A nanobody against dUTP diphosphatase from Aeriscardovia sp.

An arginine stands on a strand of this dUTP diphosphatase, between a short acidic helix and a loop that carries two more arginines. This mixed patch of charge is the site addressed by a 112-residue nanobody. Every structure and binding effect described here is computed, and none is measured.

Target sequence: MVEIEIIALQGCEDLLPSYAHPTDAAVDLRCSEDFSLESMERKAISCGIKIALPQDWAGLVLPRSGISLKRGVTVLNAPGLIDSGYRGEIKVALINFSKERQSFSRGERIAQFMAVRAEKIKFLPSLTLPPSDRGEEGFGSTGV

Starting nanobody: EVQLVESGGGLVQAGGSLRLSCVASGITISDDFMAWYRQPPGNERDWVATILKDRANYADSVKGRFTVSRDNAKNTLYLQMNSLEPEDTATYYCWDEDDEIWGQGTLVTVSS

Backbone model:
């Protein structure tokens, strides 16, 4: 279990995230104000909280399947990456892919949040790479 | 059948008090994120108060006058409204975000 310090902004103490169920991998993020999104509109939505992730941890802001499927609203930059040094308010970039205006009430769960370990990378320059079964096959590897 | 039913609205003089009730059936509201909203005549719904577990929060316009509470044994959410003003006139709605349900509303009219 990772401990993450959290502050609720003034008047947002009721918006502190928690797990809905013991087996959930992520906590729900709630919006701090009413808002609406027109078709194809995008907005950064405030969650009324700030966090301090420990070093070597990152936060992922992920869409909720319910509002994605039922309402066509998803997280534009999913997964939204929160670095351990970020101290600003948690905001969720939402987009409405439906043809209808979508309205949300203050306190509605608009995204979910998961903490992950973030391993630091040290690149070692090389002239060659070890062989592998996949080789250079990947995205765009099929001929046209 | 899952529903929320508000009651306790009515006509009251300015300065008076009312207690609204929101009775849940078909679900258990313990620990749910719940709220009271109000819709003044001809206007959009406005947030009034929220409760999650034992934490409550209020819109600035009602702080100190309104209190939200929950009775788990009765599966009921309450809104105690004191020092009512004519601008508090609205239809009051109960909302359970966890179960994604709105009530049908109860009308409160505050006469001057």
């Amino acid at each position: 279990m990772v401990e993450i310090e959290i502050i609720a902004l003034q008047g947002c103490e009721d918006l502190l995230p928690s797990y809905a169920h013991p087996t959930d991998a992520a906590v729900d993020l709630r919006c701090s104000e009413d808002f609406s999104l027109e078709s194809m509109e995008r907005k950064a939505i405030s969650c009324g909280i700030k966090i301090a992730l420990p070093q070597d941890w990152a936060g992922l802001v992920l869409p909720r399947s319910g509002i994605s499927l039922k309402r066509g609203v998803t997280v534009l930059n999913a997964p939204g990456l929160i670095d351990s040094g970020y101290r600003g308010e948690i905001k969720v970039a939402l987009i409405n892919f439906s043809k209808e205006r979508q309205s949300f009430s203050r306190g509605e769960r608009i995204a979910q949040f998961m903490a992950v370990r973030a391993e630091k990378i040290k690149f070692l320059p090389s002239l060659t790479l070890p062989p592998s079964d996949r080789g250079e096959e990947g995205f765009g590897s099929t001929g046209v | 059948e899952v529903q929320l039913v508000e009651s306790g609205g009515g006509l009251v003089q300015a300065g008076g008090s009312l207690r609204l009730s929101c009775v849940a059936s078909g679900i258990t509201i313990s620990d749910d994120f719940m709220a009271w909203y109000r819709q003044p005549p001809g206007n959009e719904r406005d947030w009034v108060a929220t409760i999650l577990k034992d934490r409550a929060n209020y819109a600035d316009s009602v702080k100190g006058r309104f209190t939200v509470s929950r009775d788990n044994a009765k599966n009921t959410l309450y809104l105690q409204m004191n020092s009512l003003e004519p601008e508090d006139t609205a239809t009051y709605y109960c909302w359970d975000e966890d179960d994604e349900i709105w009530g049908q509303g109860t009308l409160v009219t505050v006469s001057s």

Residues are numbered sequentially along each chain, without an antibody numbering scheme. The strand arginine is target R30, the helix spans E13 to L15, and the loop runs from S105 to R109. In the starting model, the binder's CDR2 faces the helix and CDR3 faces the loop, while framework Y37 hydrogen-bonds to target D34 and framework W47 rests on target R106. All substitutions are in the binder, and each candidate is compared with the reference, the best design up to that point.

1. The first candidate is F33->M + N57->S + E97->N. F33 in CDR1 lies against target L15, R30 and G107, N57 in CDR2 touches D14 and hydrogen-bonds to the G11 backbone, and E97 in CDR3 forms salt bridges with R30 and R109. Relative to the reference, the set makes the nanobody a poorer predicted binder. The model cannot place it reliably, so its contacts are unknown. Losing the carboxylate between two arginines may contribute, but the three effects cannot be separated.

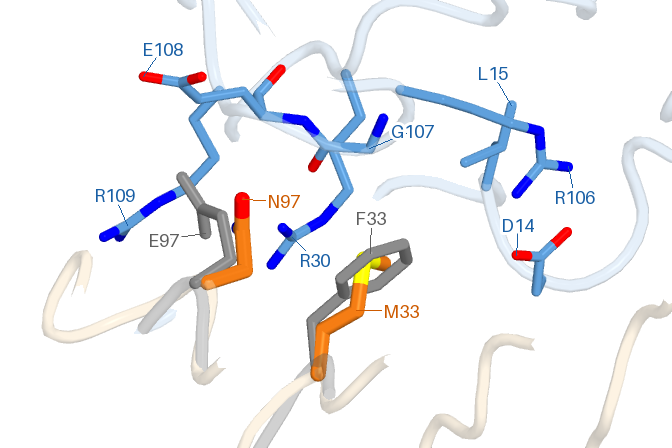
F33->M and E97->N are overlaid on the reference pose near target L15, R30 and R109, with old side chains gray, new ones orange and target residues blue. Throughout, dashed lines are the polar contacts of just the one model drawn; a bond that most other predictions lack is treated as absent in the text.

2. In F33->T + R55->L + E100->W, the ring at 33 is again replaced, along with a CDR2 arginine that leans on target L16 and a CDR3 glutamate that grazes K70. With these substitutions, predicted affinity falls. No dependable binding mode emerges. A short threonine may cover less of the target than phenylalanine does, though either companion could also be responsible, and the starting design remains the reference.

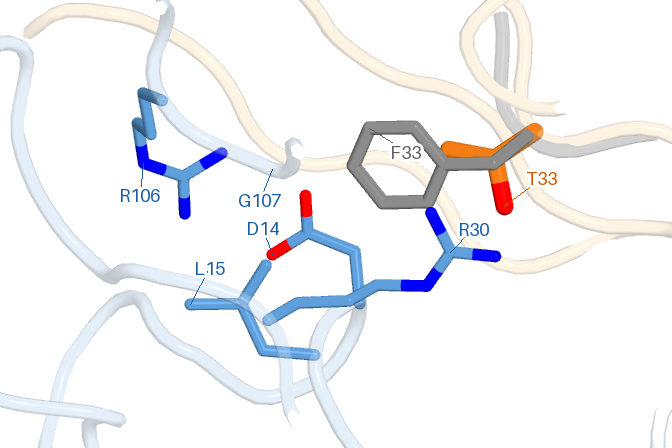
F33->T is overlaid on the reference pose beside target L15, R30 and G107.

3. F33->R + T50->N + W95->N alters all three CDRs. Besides the contacts of F33, it concerns T50, which touches target D14 and hydrogen-bonds to R106, and W95, which lies over S105 and E108. The combination is expected to weaken binding. Its position on the target is uncertain. Exchanging two aromatic rings for polar groups plausibly gives up buried surface, and arginine at 33 could face repulsion from target R30.

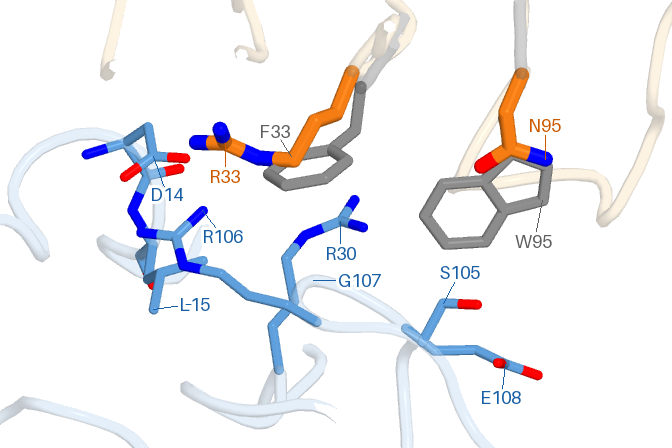
F33->R and W95->N are overlaid on the reference pose near target R30, S105 and E108.

4. F33->Y + E97->Y + D98->E adds a hydroxyl to the ring beside target R30, replaces the glutamate that bridges R30 and R109, and lengthens D98, whose backbone hydrogen-bonds to R109. On a computed first look, the set seems to hurt binding. The model settles on no clear arrangement. Two tyrosines may crowd the space around R30, but this is conjecture, and none of the three is retained.

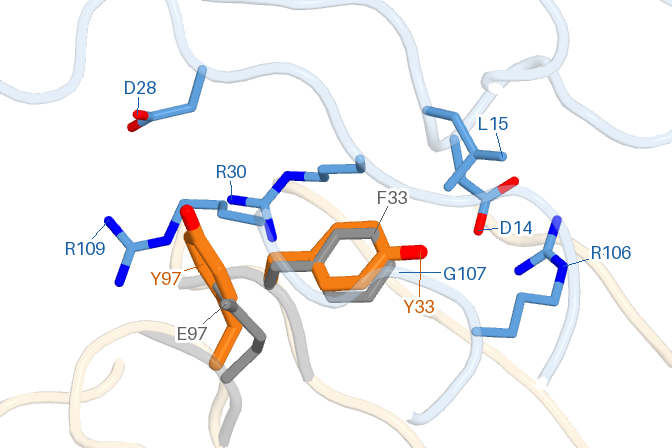
E97->Y and F33->Y are overlaid on the reference pose around target R30, G107 and R109.

5. The next candidate is L52->R + N57->V + E97->V. L52 in CDR2 only brushes target D14 and L16, whereas N57 holds its hydrogen bond to G11 and E97 its two salt bridges. The complex with this variant is predicted to bind far more tightly than the reference, and all three substitutions are carried forward. R52 hydrogen-bonds to the backbone of target D14 and L16 and to S18, despite lying near the like charge of R30. V57 keeps contact with G11 and D14 without the hydrogen bond, V97 rests on G107, and binder D98 now pairs with R109. A guanidinium group can donate to several oxygens at once, which leucine cannot do, so R52 is a likely contributor, although it is not tested alone. The salt bridges of E97 are evidently dispensable in this setting, perhaps because D98 takes over part of their role.

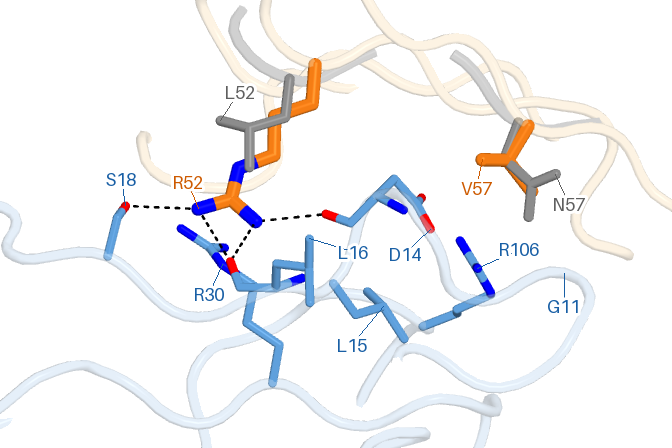
N57->V and L52->R are shown with target G11, D14, L16, S18 and R30.

6. R55->I stands alone, at a position whose arginine now lies against target E13. Following this substitution, predicted binding is enhanced, and the candidate becomes the reference. I55 touches both E13 and D14. Arginine might seem the natural partner for an acidic helix, but it forms no salt bridge here. A compact, branched side chain probably fits the carbon portions of these residues with less loss of flexibility.

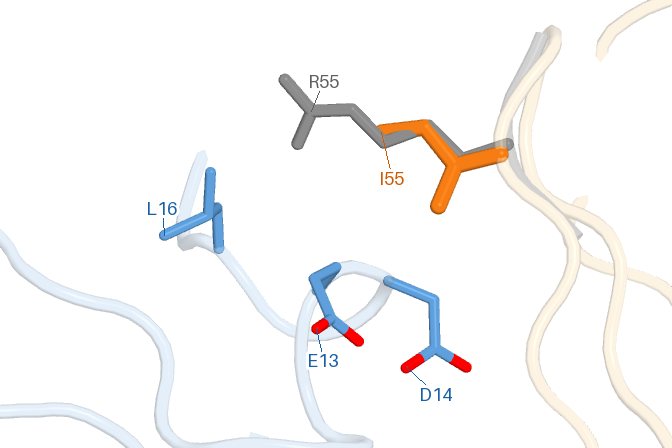
R55->I is shown beside target E13, D14 and L16.

7. F33->M + T50->A + A56->P involves two contacting positions and one bystander. F33 now touches target D14 as well as L15, R30 and G107, T50 meets D14 and hydrogen-bonds to R106, and A56 has no lasting contact. Relative to the reference, the set makes the nanobody a better predicted binder, and it is adopted. M33 keeps D14, R30 and G107 but leaves L15, A50 scarcely reaches its former partners, and P56 stays off the target. Elsewhere, binder K53 gains a hydrogen bond to S18 and V97 reaches E108, while I55 loses D14. The contacts do not clearly explain the gain; a flexible methionine and a smaller alanine may ease the fit, or proline may stiffen CDR2. F33->M also appears in candidate 1, so that setback cannot be read as a general intolerance of methionine.

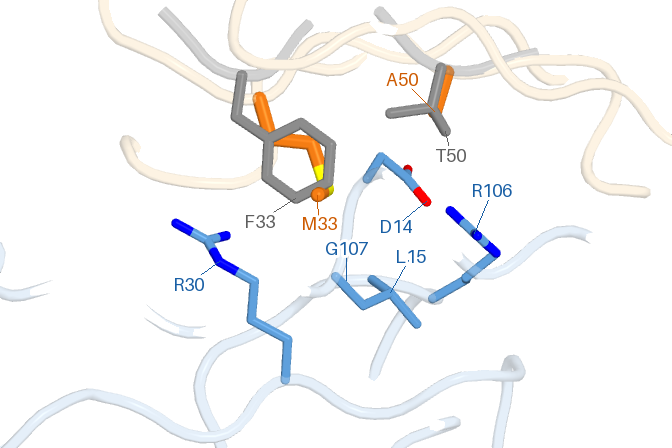
F33->M and T50->A are shown with target D14, R30, R106 and G107.

8. M33->D puts a carboxylate in place of the methionine lying among target D14, R30 and G107. Through this one substitution, predicted affinity falls steeply. The model finds no trustworthy placement. Although R30 offers an opposite charge, D14 offers a like one, and aspartate is short and costly to strip of water. The position appears to prefer a sizeable nonpolar side chain, and M33 stays.

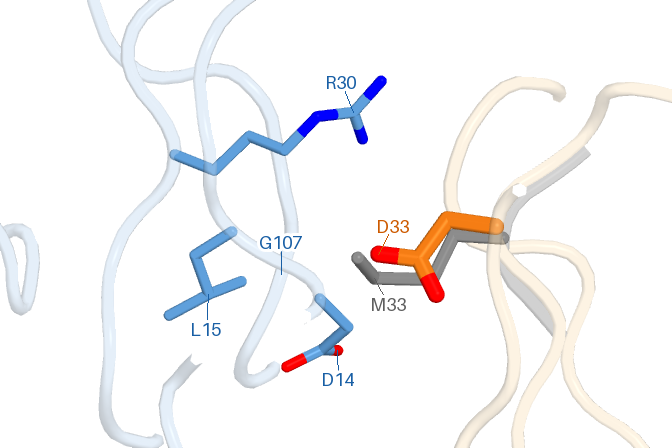
M33->D is shown among target D14, L15, R30 and G107.

9. R52->Y + V57->H + W95->M replaces the arginine bonded to target D14, L16 and S18, the valine against G11 and D14, and the tryptophan over S105. These substitutions are expected to weaken binding greatly. The resulting pose is too uncertain to yield contacts. A single tyrosine hydroxyl is unlikely to reproduce the bonds of R52, though the other two changes may add to the loss.

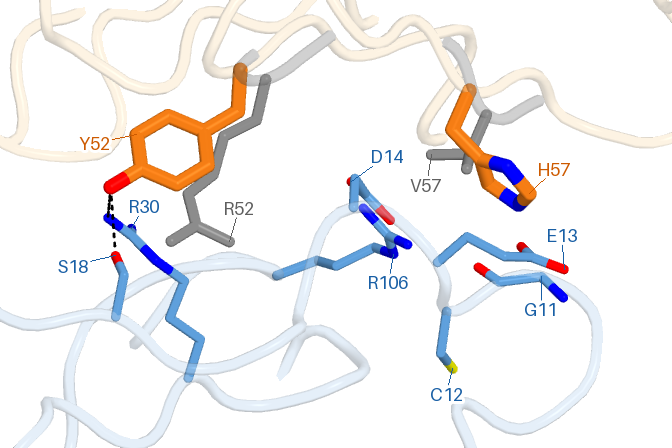
R52->Y and V57->H are shown near target G11, D14, S18 and R30.

10. R52->I + K53->T + V57->L lies wholly within CDR2, where R52 and K53 both hydrogen-bond to target S18 and V57 touches G11 and D14. At a glance, the computation suggests that the set hurts binding badly. No credible docking is obtained. Isoleucine has no side-chain donor for the target backbone, and threonine may be too short to reach S18.

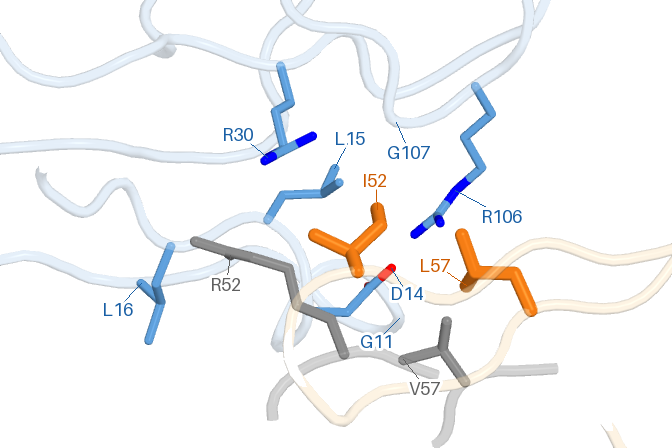
R52->I and V57->L are shown near target G11, D14, L16 and R30.

11. R52->M + K53->I + I55->G again exchanges the two partners of target S18, and also removes the side chain resting on E13. The complex with this variant is predicted to bind far less tightly than the reference. Its geometry is unresolved. Methionine offers much of arginine's length without its donors, which suggests that reach alone is insufficient, although glycine could also loosen the loop.

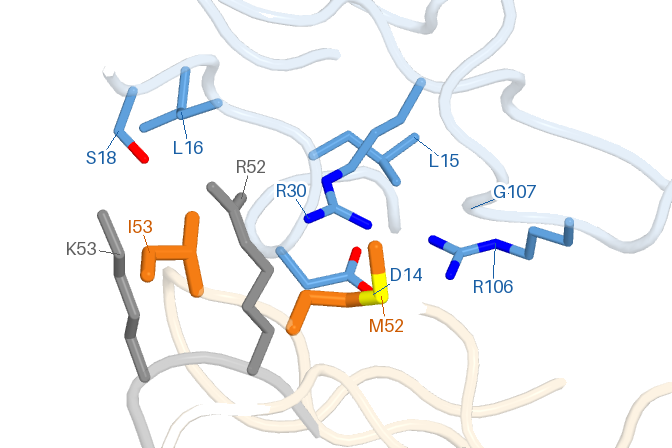
R52->M and K53->I are overlaid on the reference pose near target D14, L16 and S18.

12. A50->K + R52->Q + I55->A changes the alanine that skims target D14 and R106, the arginine bonded to D14, L16 and S18, and the isoleucine on E13. Following these substitutions, predicted binding is sharply reduced. The model gives no secure orientation. Glutamine can donate hydrogen bonds but is shorter than arginine, and lysine brings bulk and positive charge near R106. Every replacement of R52 accompanies a large loss, which supports its importance, but each comes with other changes.

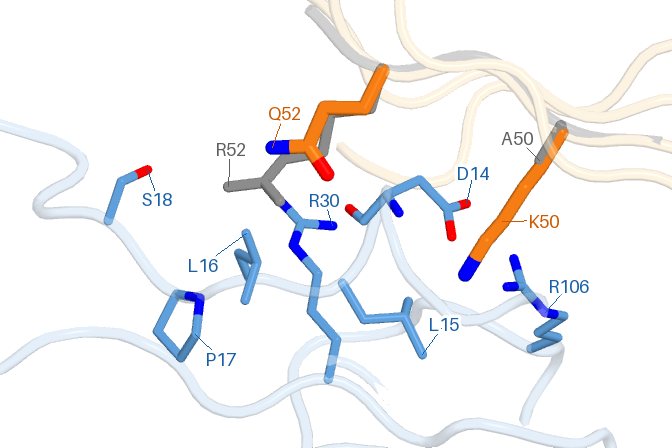
R52->Q and A50->K are overlaid on the reference pose near target D14, S18 and R106.

13. V57->I + V97->I + D98->P enlarges the valine on target G11 and D14 and the valine on G107 and E108. It also replaces D98, which in this reference bridges both R30 and R109 and bonds to R109 through its backbone. Relative to the reference, the set makes the nanobody a much poorer predicted binder. No firm contacts can be assigned. Proline lacks both the charge and a backbone NH, making it a likely cause, though the isoleucines could also crowd the two glycines.

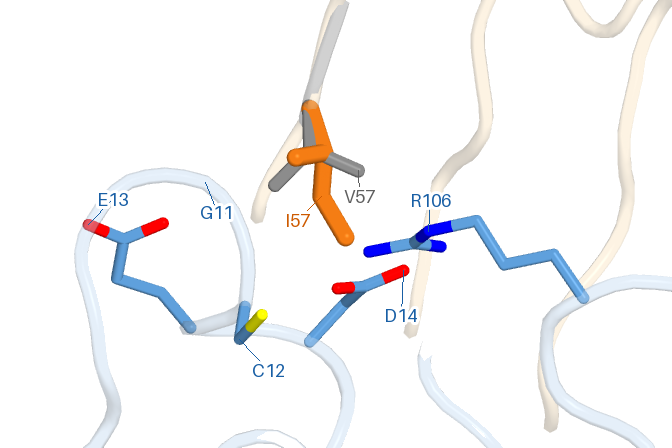
V57->I is overlaid on the reference pose beside target G11, D14 and R106.

14. D98->W changes only the aspartate paired with target R30 and R109. With this substitution, predicted affinity drops steeply. The nanobody is no longer placed with any assurance. An indole can stack on arginine but cannot balance its charge, and may be too bulky here. Together with candidate 13, this points to a need for the small carboxylate, and D98 is kept.

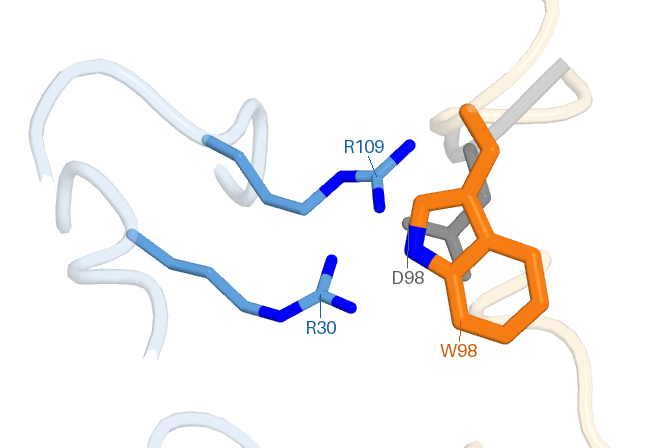
D98->W is overlaid on the reference pose beside target R30 and R109.

15. K53->Y replaces the CDR2 lysine that hydrogen-bonds to target S18. The substitution is expected to weaken binding. Y53 makes only glancing contact with S18, and the hydrogen bond is gone. A rigid ring probably cannot aim its hydroxyl where the flexible lysine places its amine, so the reference is unchanged.

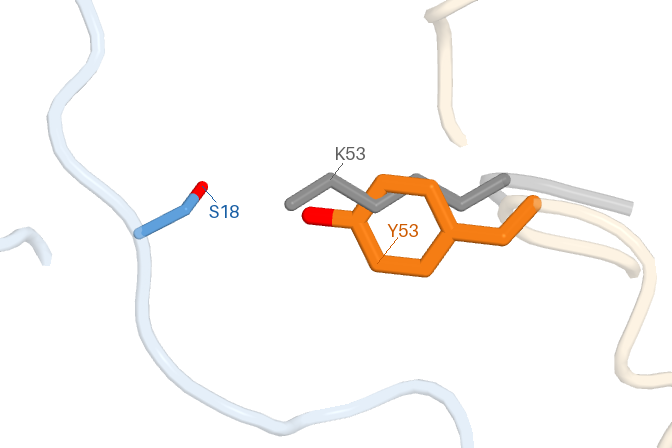
K53->Y is shown beside target S18.

The best design overall is candidate 7, which is predicted to bind far better than the start and has a confidently modelled interface. It carries F33->M + T50->A + L52->R + R55->I + A56->P + N57->V + E97->V.

Final nanobody: EVQLVESGGGLVQAGGSLRLSCVASGITISDDMMAWYRQPPGNERDWVAAIRKDIPVYADSVKGRFTVSRDNAKNTLYLQMNSLEPEDTATYYCWDVDDEIWGQGTLVTVSS

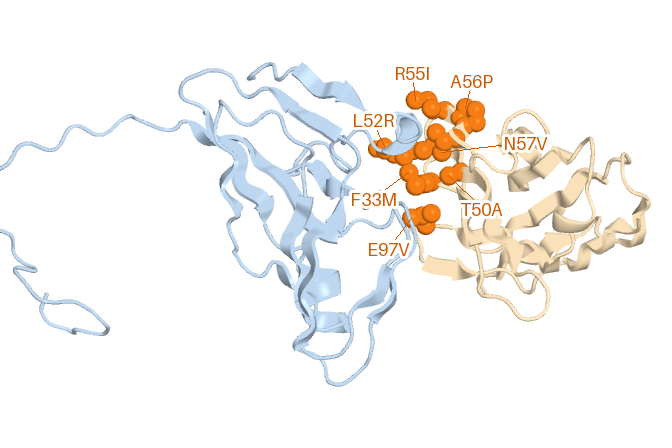
The final complex is shown with the target pale blue, the binder pale orange and the side chains that differ from the start as orange spheres.

For this target, the predictions favor two polar anchors with nonpolar contacts around them. One is arginine at binder position 52, donating to the D14 and L16 backbone and to S18, with lysine at 53 in support. The other is aspartate at 98, paired with target R30 and R109. Around them, the models favor methionine at 33, isoleucine at 55 against target E13, and valines at 57 and 97 against target G11 and G107. Of these, only isoleucine is shown to help on its own. Binder Y37, W47 and W95 contact the stretch around target S105 and R106 throughout the improved design, though the first two are never varied.

The predictions argue against aspartate at 33, tyrosine at 53, tryptophan at 98, and combinations that remove either anchor. They also caution against choosing a side chain simply because an opposite charge lies nearby, since position and reach appear to matter as much as sign.